# A minibinder interface on an HxlR family regulator

A helical tryptophan marked the site on the target, an HxlR family transcriptional regulator from Actinomycetes. The starting design, a 91-residue minibinder, gathered side chains from three strands around its ring.

Target sequence: MLPEHLDPDALLWDLHRRIVPENLPAAPTLVEFRFPEHGPRPYYLLARRPDVTVCDEDGGHPVALRIEADLDALTRYWLGEVGWSHLLRADLITLTGPSTLRRAFPTWFSGYLLAAKSA

Starting binder sequence: SIERRIEREVRRQVRERLRRRGARLLSISFFFELEGNILYVMVRFRYRKRDGTVVYNIIFFRVRDPRRRGWLERFRREAAVLIDVILRASD

Co-folded model of the target and the binder:
């Protein structure tokens, strides 16, 4: 693991570029990320299908899915070095929100999840 | 260029929304990557809230078909939504 991949900016940039729009929820979904070892600062990703407009007349868009993760572990998952189940069992990632969103989140991204081998 | 137009528009919208919140933009930077017909954009910015707190935000954009007519208007609408959402989440 290269030290520059311990930057939340770099990881979130890669996640953003690998979103598969067809796998996203129909409704715009605001995701909050926190990486405790890098401080209290939250990061936000709005998962939105390209043709869906956020119509916001209700005074805000609530966070639908909160993710607290060990940055190194999530980066290793993203690079295909560890599996999603490992992150969950080892408490290296915690997802808070509706169970449908929690289960779907890893499927939003192309690459390592979809390329997982039948070993 | 397409990138410069994006930078100007985002800077304009961020400053406007921060001003309405009594906040001040401290720094803003852009990173671009074109892959196929999608221009990926990362915007990093820092601002000072009315109470003196410094906030750091990152916004990501996906600009589809940036060489076709209408891309800038589509981008302006998307930027308005995303900037507002991110700033509200940081309030």
């Amino acid at each position: 693991m290269l030290p520059e991949h311990l930057d939340p900016d770099a990881l979130l940039w890669d996640l953003h570029r690998r979103i598969v729009p067809e796998n996203l929820p129909a409704a715009p979904t605001l995701v909050e990320f926190r990486f405790p070892e890098h401080g209290p600062r939250p990061y936000y990703l709005l998962a939105r299908r390209p043709d869906v407009t956020v119509c916001d007349e209700d005074g805000g868009h609530p966070v639908a899915l909160r993710i607290e993760a060990d940055l190194d572990a999530l980066t290793r998952y993203w690079l295909g070095e560890v599996g999603w189940s490992h992150l969950l069992r080892a408490d290296l990632i915690t997802l808070t929100g509706p169970s449908t969103l929690r289960r779907a989140f890893p499927t939003w991204f192309s690459g390592y999840l979809l390329a997982a081998k039948s070993a | 260029s397409i990138e410069r137009r994006i930078e100007r528009e985002v800077r304009r919208q961020v400053r406007e929304r921060l001003r309405r919140r009594g906040a001040r933009l401290l720094s803003i930077s852009f990173f671009f990557e074109l892959e196929g017909n999608i221009l990926y954009v990362m915007v990093r910015f820092r601002y000072r809230k009315r109470d003196g707190t410094v906030v750091y935000n990152i916004i990501f954009f996906r600009v589809r078909d940036p060489r076709r007519r209408g891309w800038l208007e589509r981008f302006r609408r998307e930027a308005a939504v995303l900037i507002d959402v991110i700033l509200r989440a940081s309030d």

The binder's sheet faced that tryptophan, W13, and neighbouring target residues D9, H16 and R17, while its second helix lay across target Y44, L46 and R48. All structures and binding outcomes described here were computed, and none was measured. Each mutant was made from the best design so far and compared with it.

## The third strand and surrounding positions

The first mutant, I58->Y/F60->G, altered the binder's third strand, where I58 lay against target D9 and Y43, and F60 against target L12, W13 and H16. The prediction placed it far below the starting design. No reliable bound arrangement emerged, so lost ring packing and crowding by the tyrosine both remained possible causes.

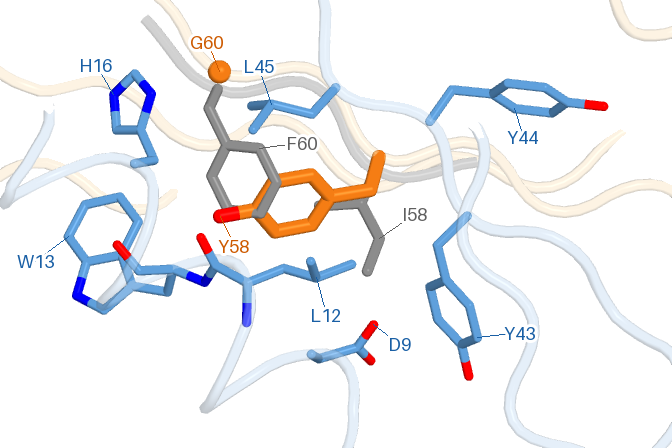
Binder I58->Y/F60->G near target D9, L12, W13, H16 and Y43, with old side chains gray, new ones orange and target residues blue. Each close-up shows one of several predicted models, with close polar atoms joined by dashes; the description keeps to bonds found in a majority of the models.

In R62->Y/E78->Y, the original arginine touched target I19 and hydrogen-bonded to the H16 backbone, and the glutamate formed a salt bridge with target R48. According to the prediction, this mutant bound far worse than the starting design. Binder Y62 contacted target H16 and P50 and bonded to the R48 backbone, while Y78 met target L46, R48 and V54. The added aromatic surface apparently could not substitute for the original polar interactions.

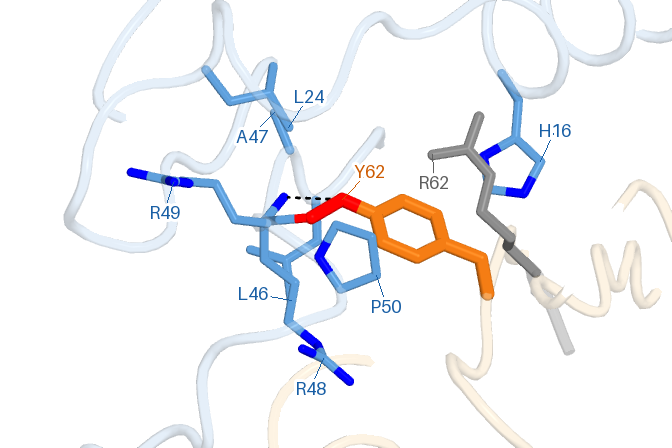
Binder R62->Y beside target H16, R48 and P50.

R5->Q changed a first-helix residue that had no lasting contact with the target. Here the replacement kept predicted binding steady, and it was not retained. The glutamine made no stable contact either, which probably explained the indifference.

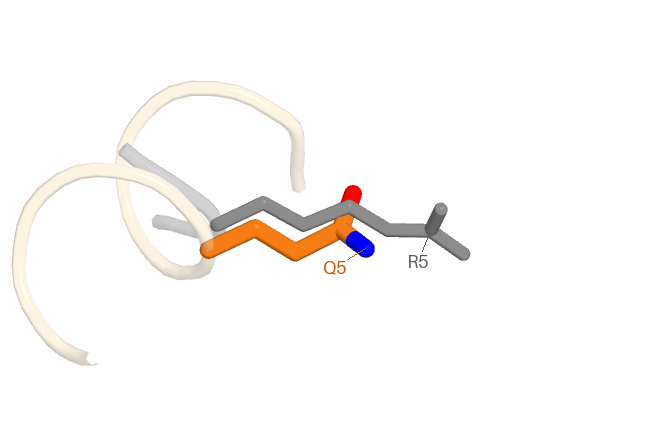
Binder R5->Q, with no target residue near enough to be drawn.

F60->M/R62->Y replaced the ring lying on target L12, W13 and H16 and the arginine bonded to the H16 backbone. The pair was expected to weaken the complex. Methionine still reached L12 and H16 but lost W13, and the tyrosine again bonded to the target R48 backbone. A flexible chain may have covered this helix less well than a flat ring, although neither replacement was tested alone.

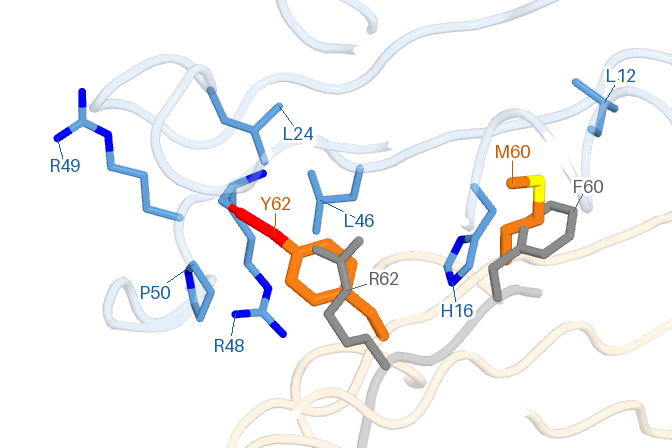
Binder F60->M/R62->Y with target L12, H16 and R48.

## Salt bridges and hydrogen bonds around the site

F31->N/E78->K removed a ring from target W13 and reversed the charge facing target R48. Modelling placed this mutant far below the starting design. It yielded no dependable complex to inspect, but poorer coverage of W13 and repulsion between lysine and arginine were both plausible.

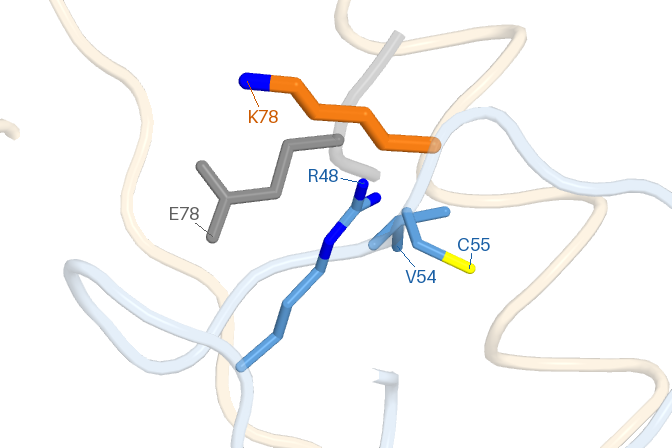
Binder E78->K near target R48, V54 and C55.

R44->L exchanged the second-strand arginine that formed a salt bridge with target D9. According to the prediction, the mutant bound worse than the starting design. Leucine only grazed D9, and hydrogen bonds disappeared between binder Y56 and target D9 and between binder R62 and target H16. The charge pair may therefore have helped to position the wider sheet.

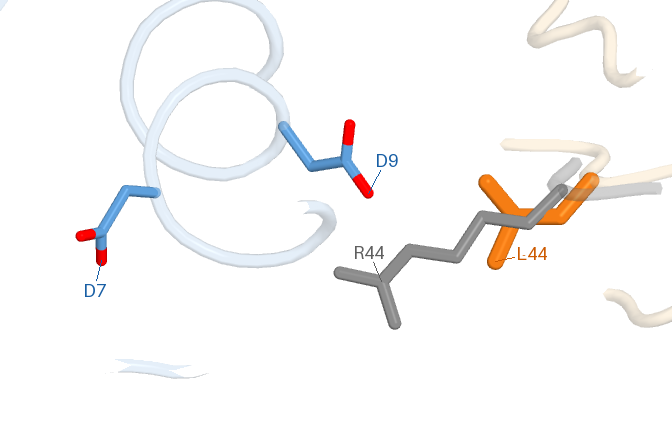
Binder R44->L beside target D7 and D9.

E78->Q/R88->L neutralised the partner of target R48 and replaced an arginine that lightly brushed target G59 and G60. Here the replacements lowered predicted binding. Glutamine scarcely reached R48, and leucine found no regular partner. Loss of the salt bridge seemed a likely cause, though a contribution from position 88 could not be excluded.

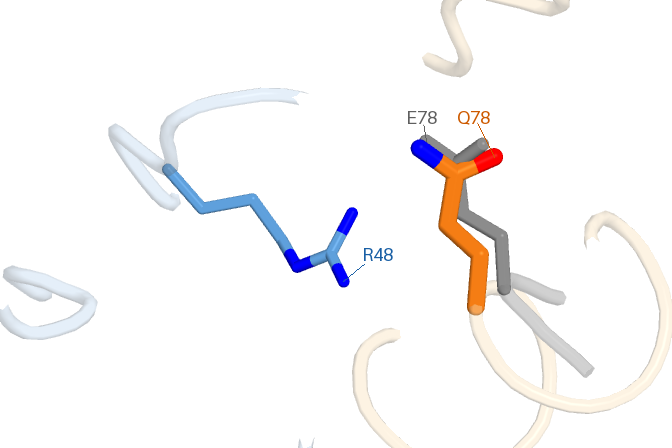
Binder E78->Q opposite target R48.

In Y56->S/V85->L, the tyrosine had hydrogen-bonded to target D9 and rested on R41 and Y43, while the valine had sat against target L30 and H61. The combination was expected to weaken the complex. Serine made only a backbone hydrogen bond to target R41, leucine shifted onto target Y44, and binder R62 lost its bond to H16. Either replacement could have disturbed the fit.

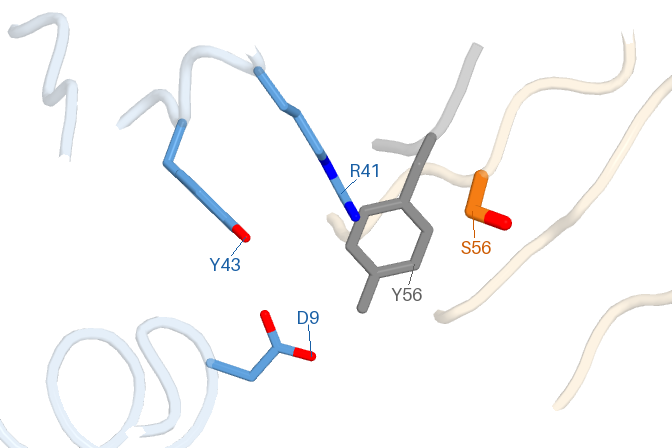
Binder Y56->S with target D9, R41 and Y43.

E35->R reversed the charge of a first-strand glutamate paired with target R17. The calculation placed it below the starting design. The arginine bonded to the R17 backbone but brought two positive charges together. Binder R62 also switched its backbone partner from target H16 to R48, and binder R77 met target T53. These gains apparently did not offset the exchange of attraction for repulsion.

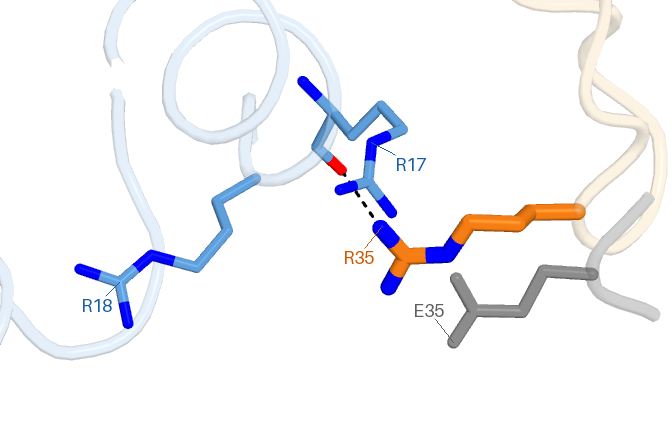
Binder E35->R near target R17 and R18.

## The second helix against the target's strands

E78->Q/V85->L combined replacements of the glutamate paired with target R48 and the valine touching target L30 and H61. According to the prediction, this mutant bound far worse than the starting design. Glutamine lay on target L46, leucine met target L30 and Y44, and binder R62 lost its bond to H16. Removing the charge while adding bulk may have unseated the helix.

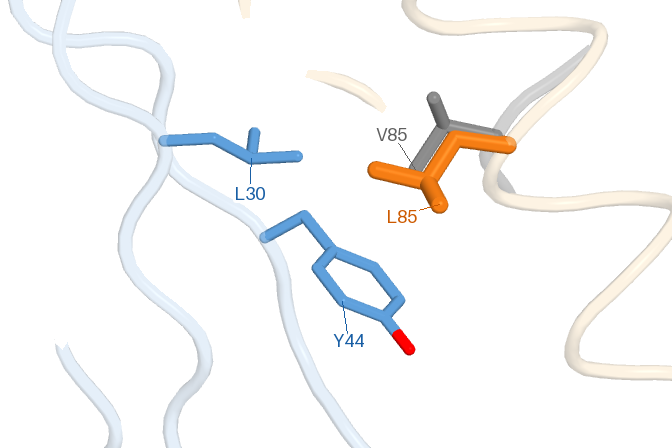
Binder V85->L near target L30 and Y44, with the old binder laid onto the new pose.

V85->L alone enlarged the side chain facing target L30 and H61. Here the replacement lowered predicted binding. Leucine contacted target G60 and H61 but left L30, and binder E78 no longer packed against target R48. Leucine thus seemed too large for this position, and the heavier loss in the preceding mutant suggested that E78->Q carried an additional cost.

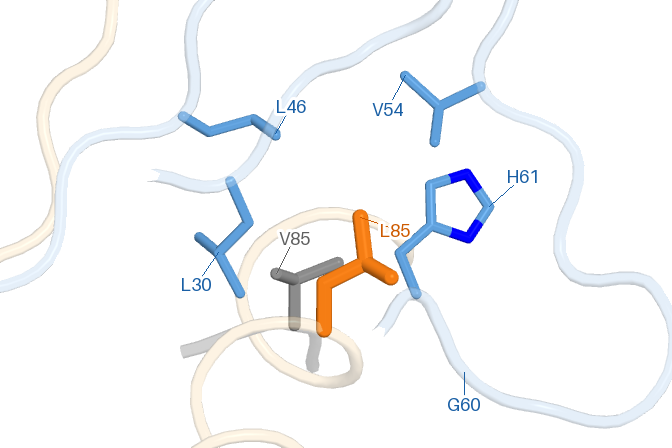
Binder V85->L among target L30, G60 and H61.

## Aromatic contacts and the target's loops

R5->Q/Y40->F joined the remote first-helix replacement to a change in the tyrosine that lay on target W13 and R17 and bonded to the R17 backbone. The pair was expected to strengthen the complex, and it became the best design so far. Phenylalanine preserved the packing without the hydrogen bond, and Q5 remained out of contact. Because R5->Q alone had been neutral, Y40->F was probably responsible. The contacts did not explain the gain, though the hydroxyl may have cost more to bury than its bond returned.

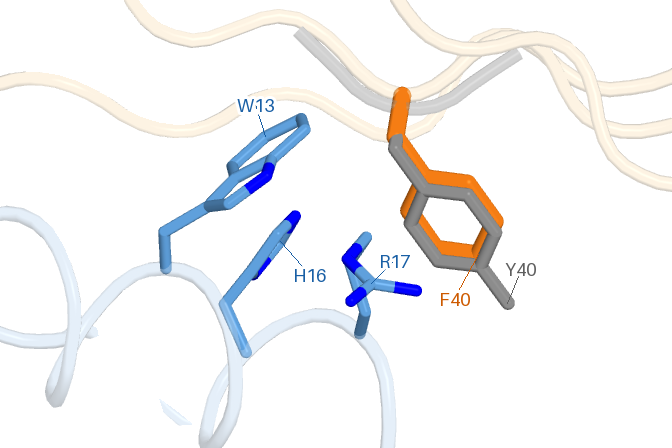
Binder Y40->F beside target W13, H16 and R17.

On this new background, F31->Y/V85->S added hydroxyls where phenylalanine touched target W13 and valine touched target L30 and H61. Modelling placed it level with the best design so far, and it was not kept. Tyrosine stayed on W13, while serine met target G60 and bonded to the H61 backbone. Binder R62 and R88 gained bonds to the target backbone at R17 and G60, respectively, and binder D84 reached target G59, but binder E33 lost its packing on R17. New polar contacts may have balanced the lost packing.

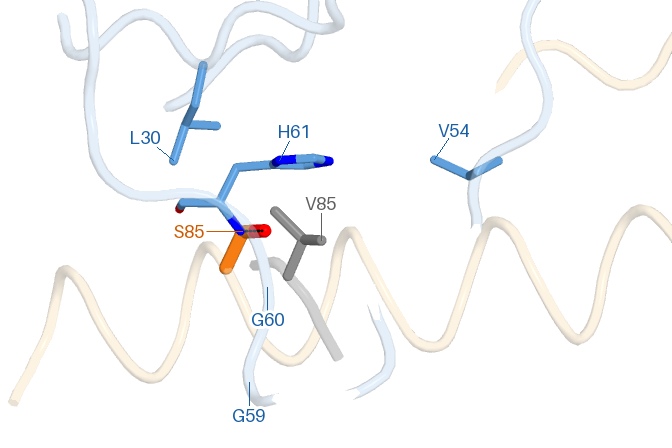
Binder V85->S with target L30, G59, G60 and H61.

Y56->W enlarged the ring that hydrogen-bonded to target D9 and now rested on D9 and R41. According to the prediction, the mutant bound worse than the best design so far. Tryptophan lay against R41 and made a backbone hydrogen bond to it, but lost D9, and binder E33 again lost its packing on R17. Serine had also given up D9, suggesting that tyrosine suited this position by holding a hydroxyl within reach of the carboxylate.

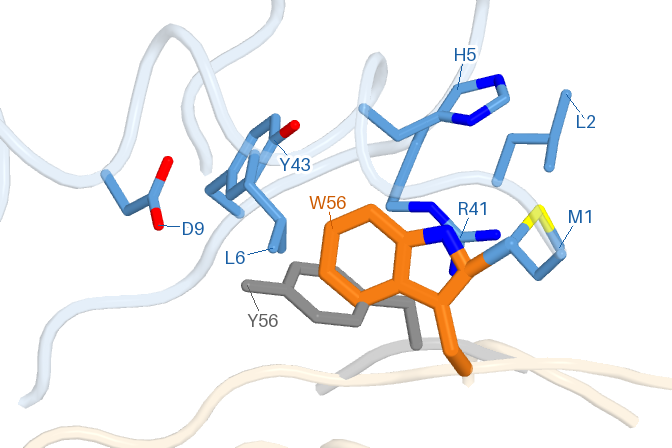
Binder Y56->W near target D9, R41 and Y43.

D84->K reversed the charge of a second-helix aspartate with no persistent target contact. Here the replacement raised predicted binding, and it was carried forward. The lysine formed a salt bridge with target D56, in an acidic loop that also held E57 and D58. Its length and positive charge probably suited that loop better than a short acid did.

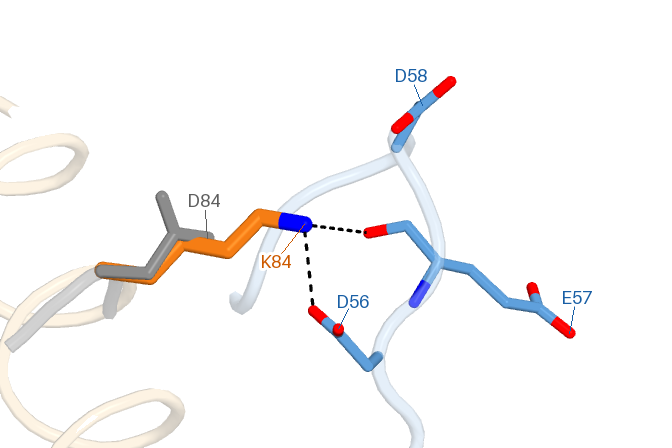
Binder D84->K facing target D56, E57 and D58.

F31->V/R44->I put branched aliphatic residues in place of the ring on target W13 and an arginine that by then only skimmed target D9. The pair was expected to weaken the complex relative to the best design so far. Valine still touched W13, isoleucine remained marginal at D9, and binder F40 gained contact with target H16. These contacts offered little explanation, although a smaller surface on W13 or lost attraction to D9 might have contributed.

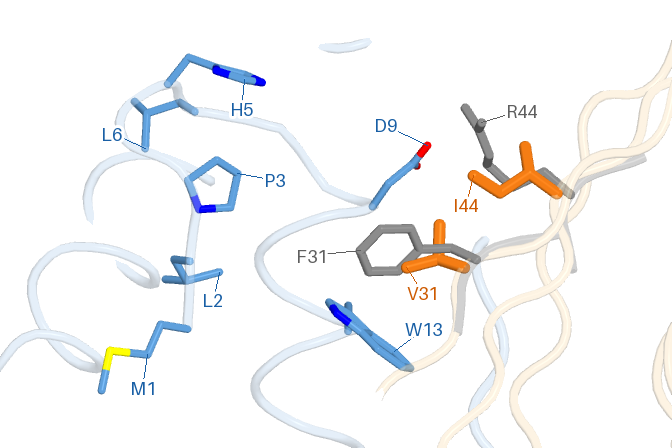
Binder F31->V/R44->I with target L6, D9 and W13.

## The interface as a whole

The best design overall carried R5->Q/Y40->F/D84->K. It was predicted to bind far better than the starting design, and its interface was modelled with confidence.

Final binder sequence: SIERQIEREVRRQVRERLRRRGARLLSISFFFELEGNILFVMVRFRYRKRDGTVVYNIIFFRVRDPRRRGWLERFRREAAVLIKVILRASD

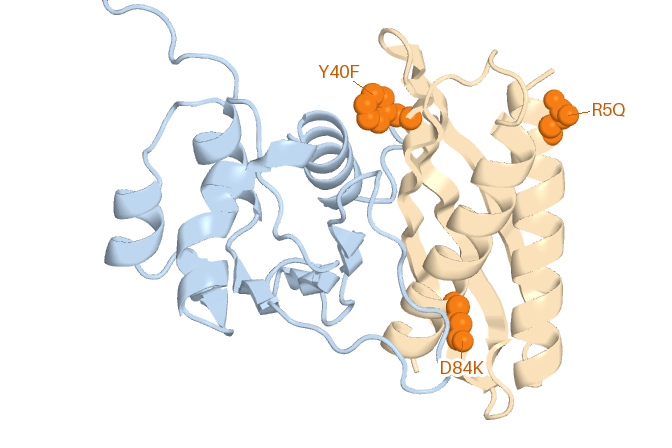
The final complex, with the target pale blue, the binder pale orange and the side chains that differ from the start as orange spheres.

The predictions favoured a hydrophobic sheet face around target W13, built from binder F31, F40, M42 and F60, with phenylalanine apparently preferred to tyrosine at position 40. Binder I58, V81, L82, I86 and A89 extended the nonpolar contact over the target's strands, although their individual contributions were not tested. Around this core, the favoured design offered complementary charges: acids at binder positions 33 and 35 for target R17, glutamate at 78 for target R48, and lysine at 84 for target D56. Target D9 was best served by binder Y56 and R44, and position 85 by a small side chain such as valine.

The predictions disfavoured a positive charge at binder position 35, leucine at 44 or 85, and tryptophan at 56. Every mutant that replaced binder F60, R62 or E78 also fared worse, though always alongside a second change, so the predictions argued for keeping all three.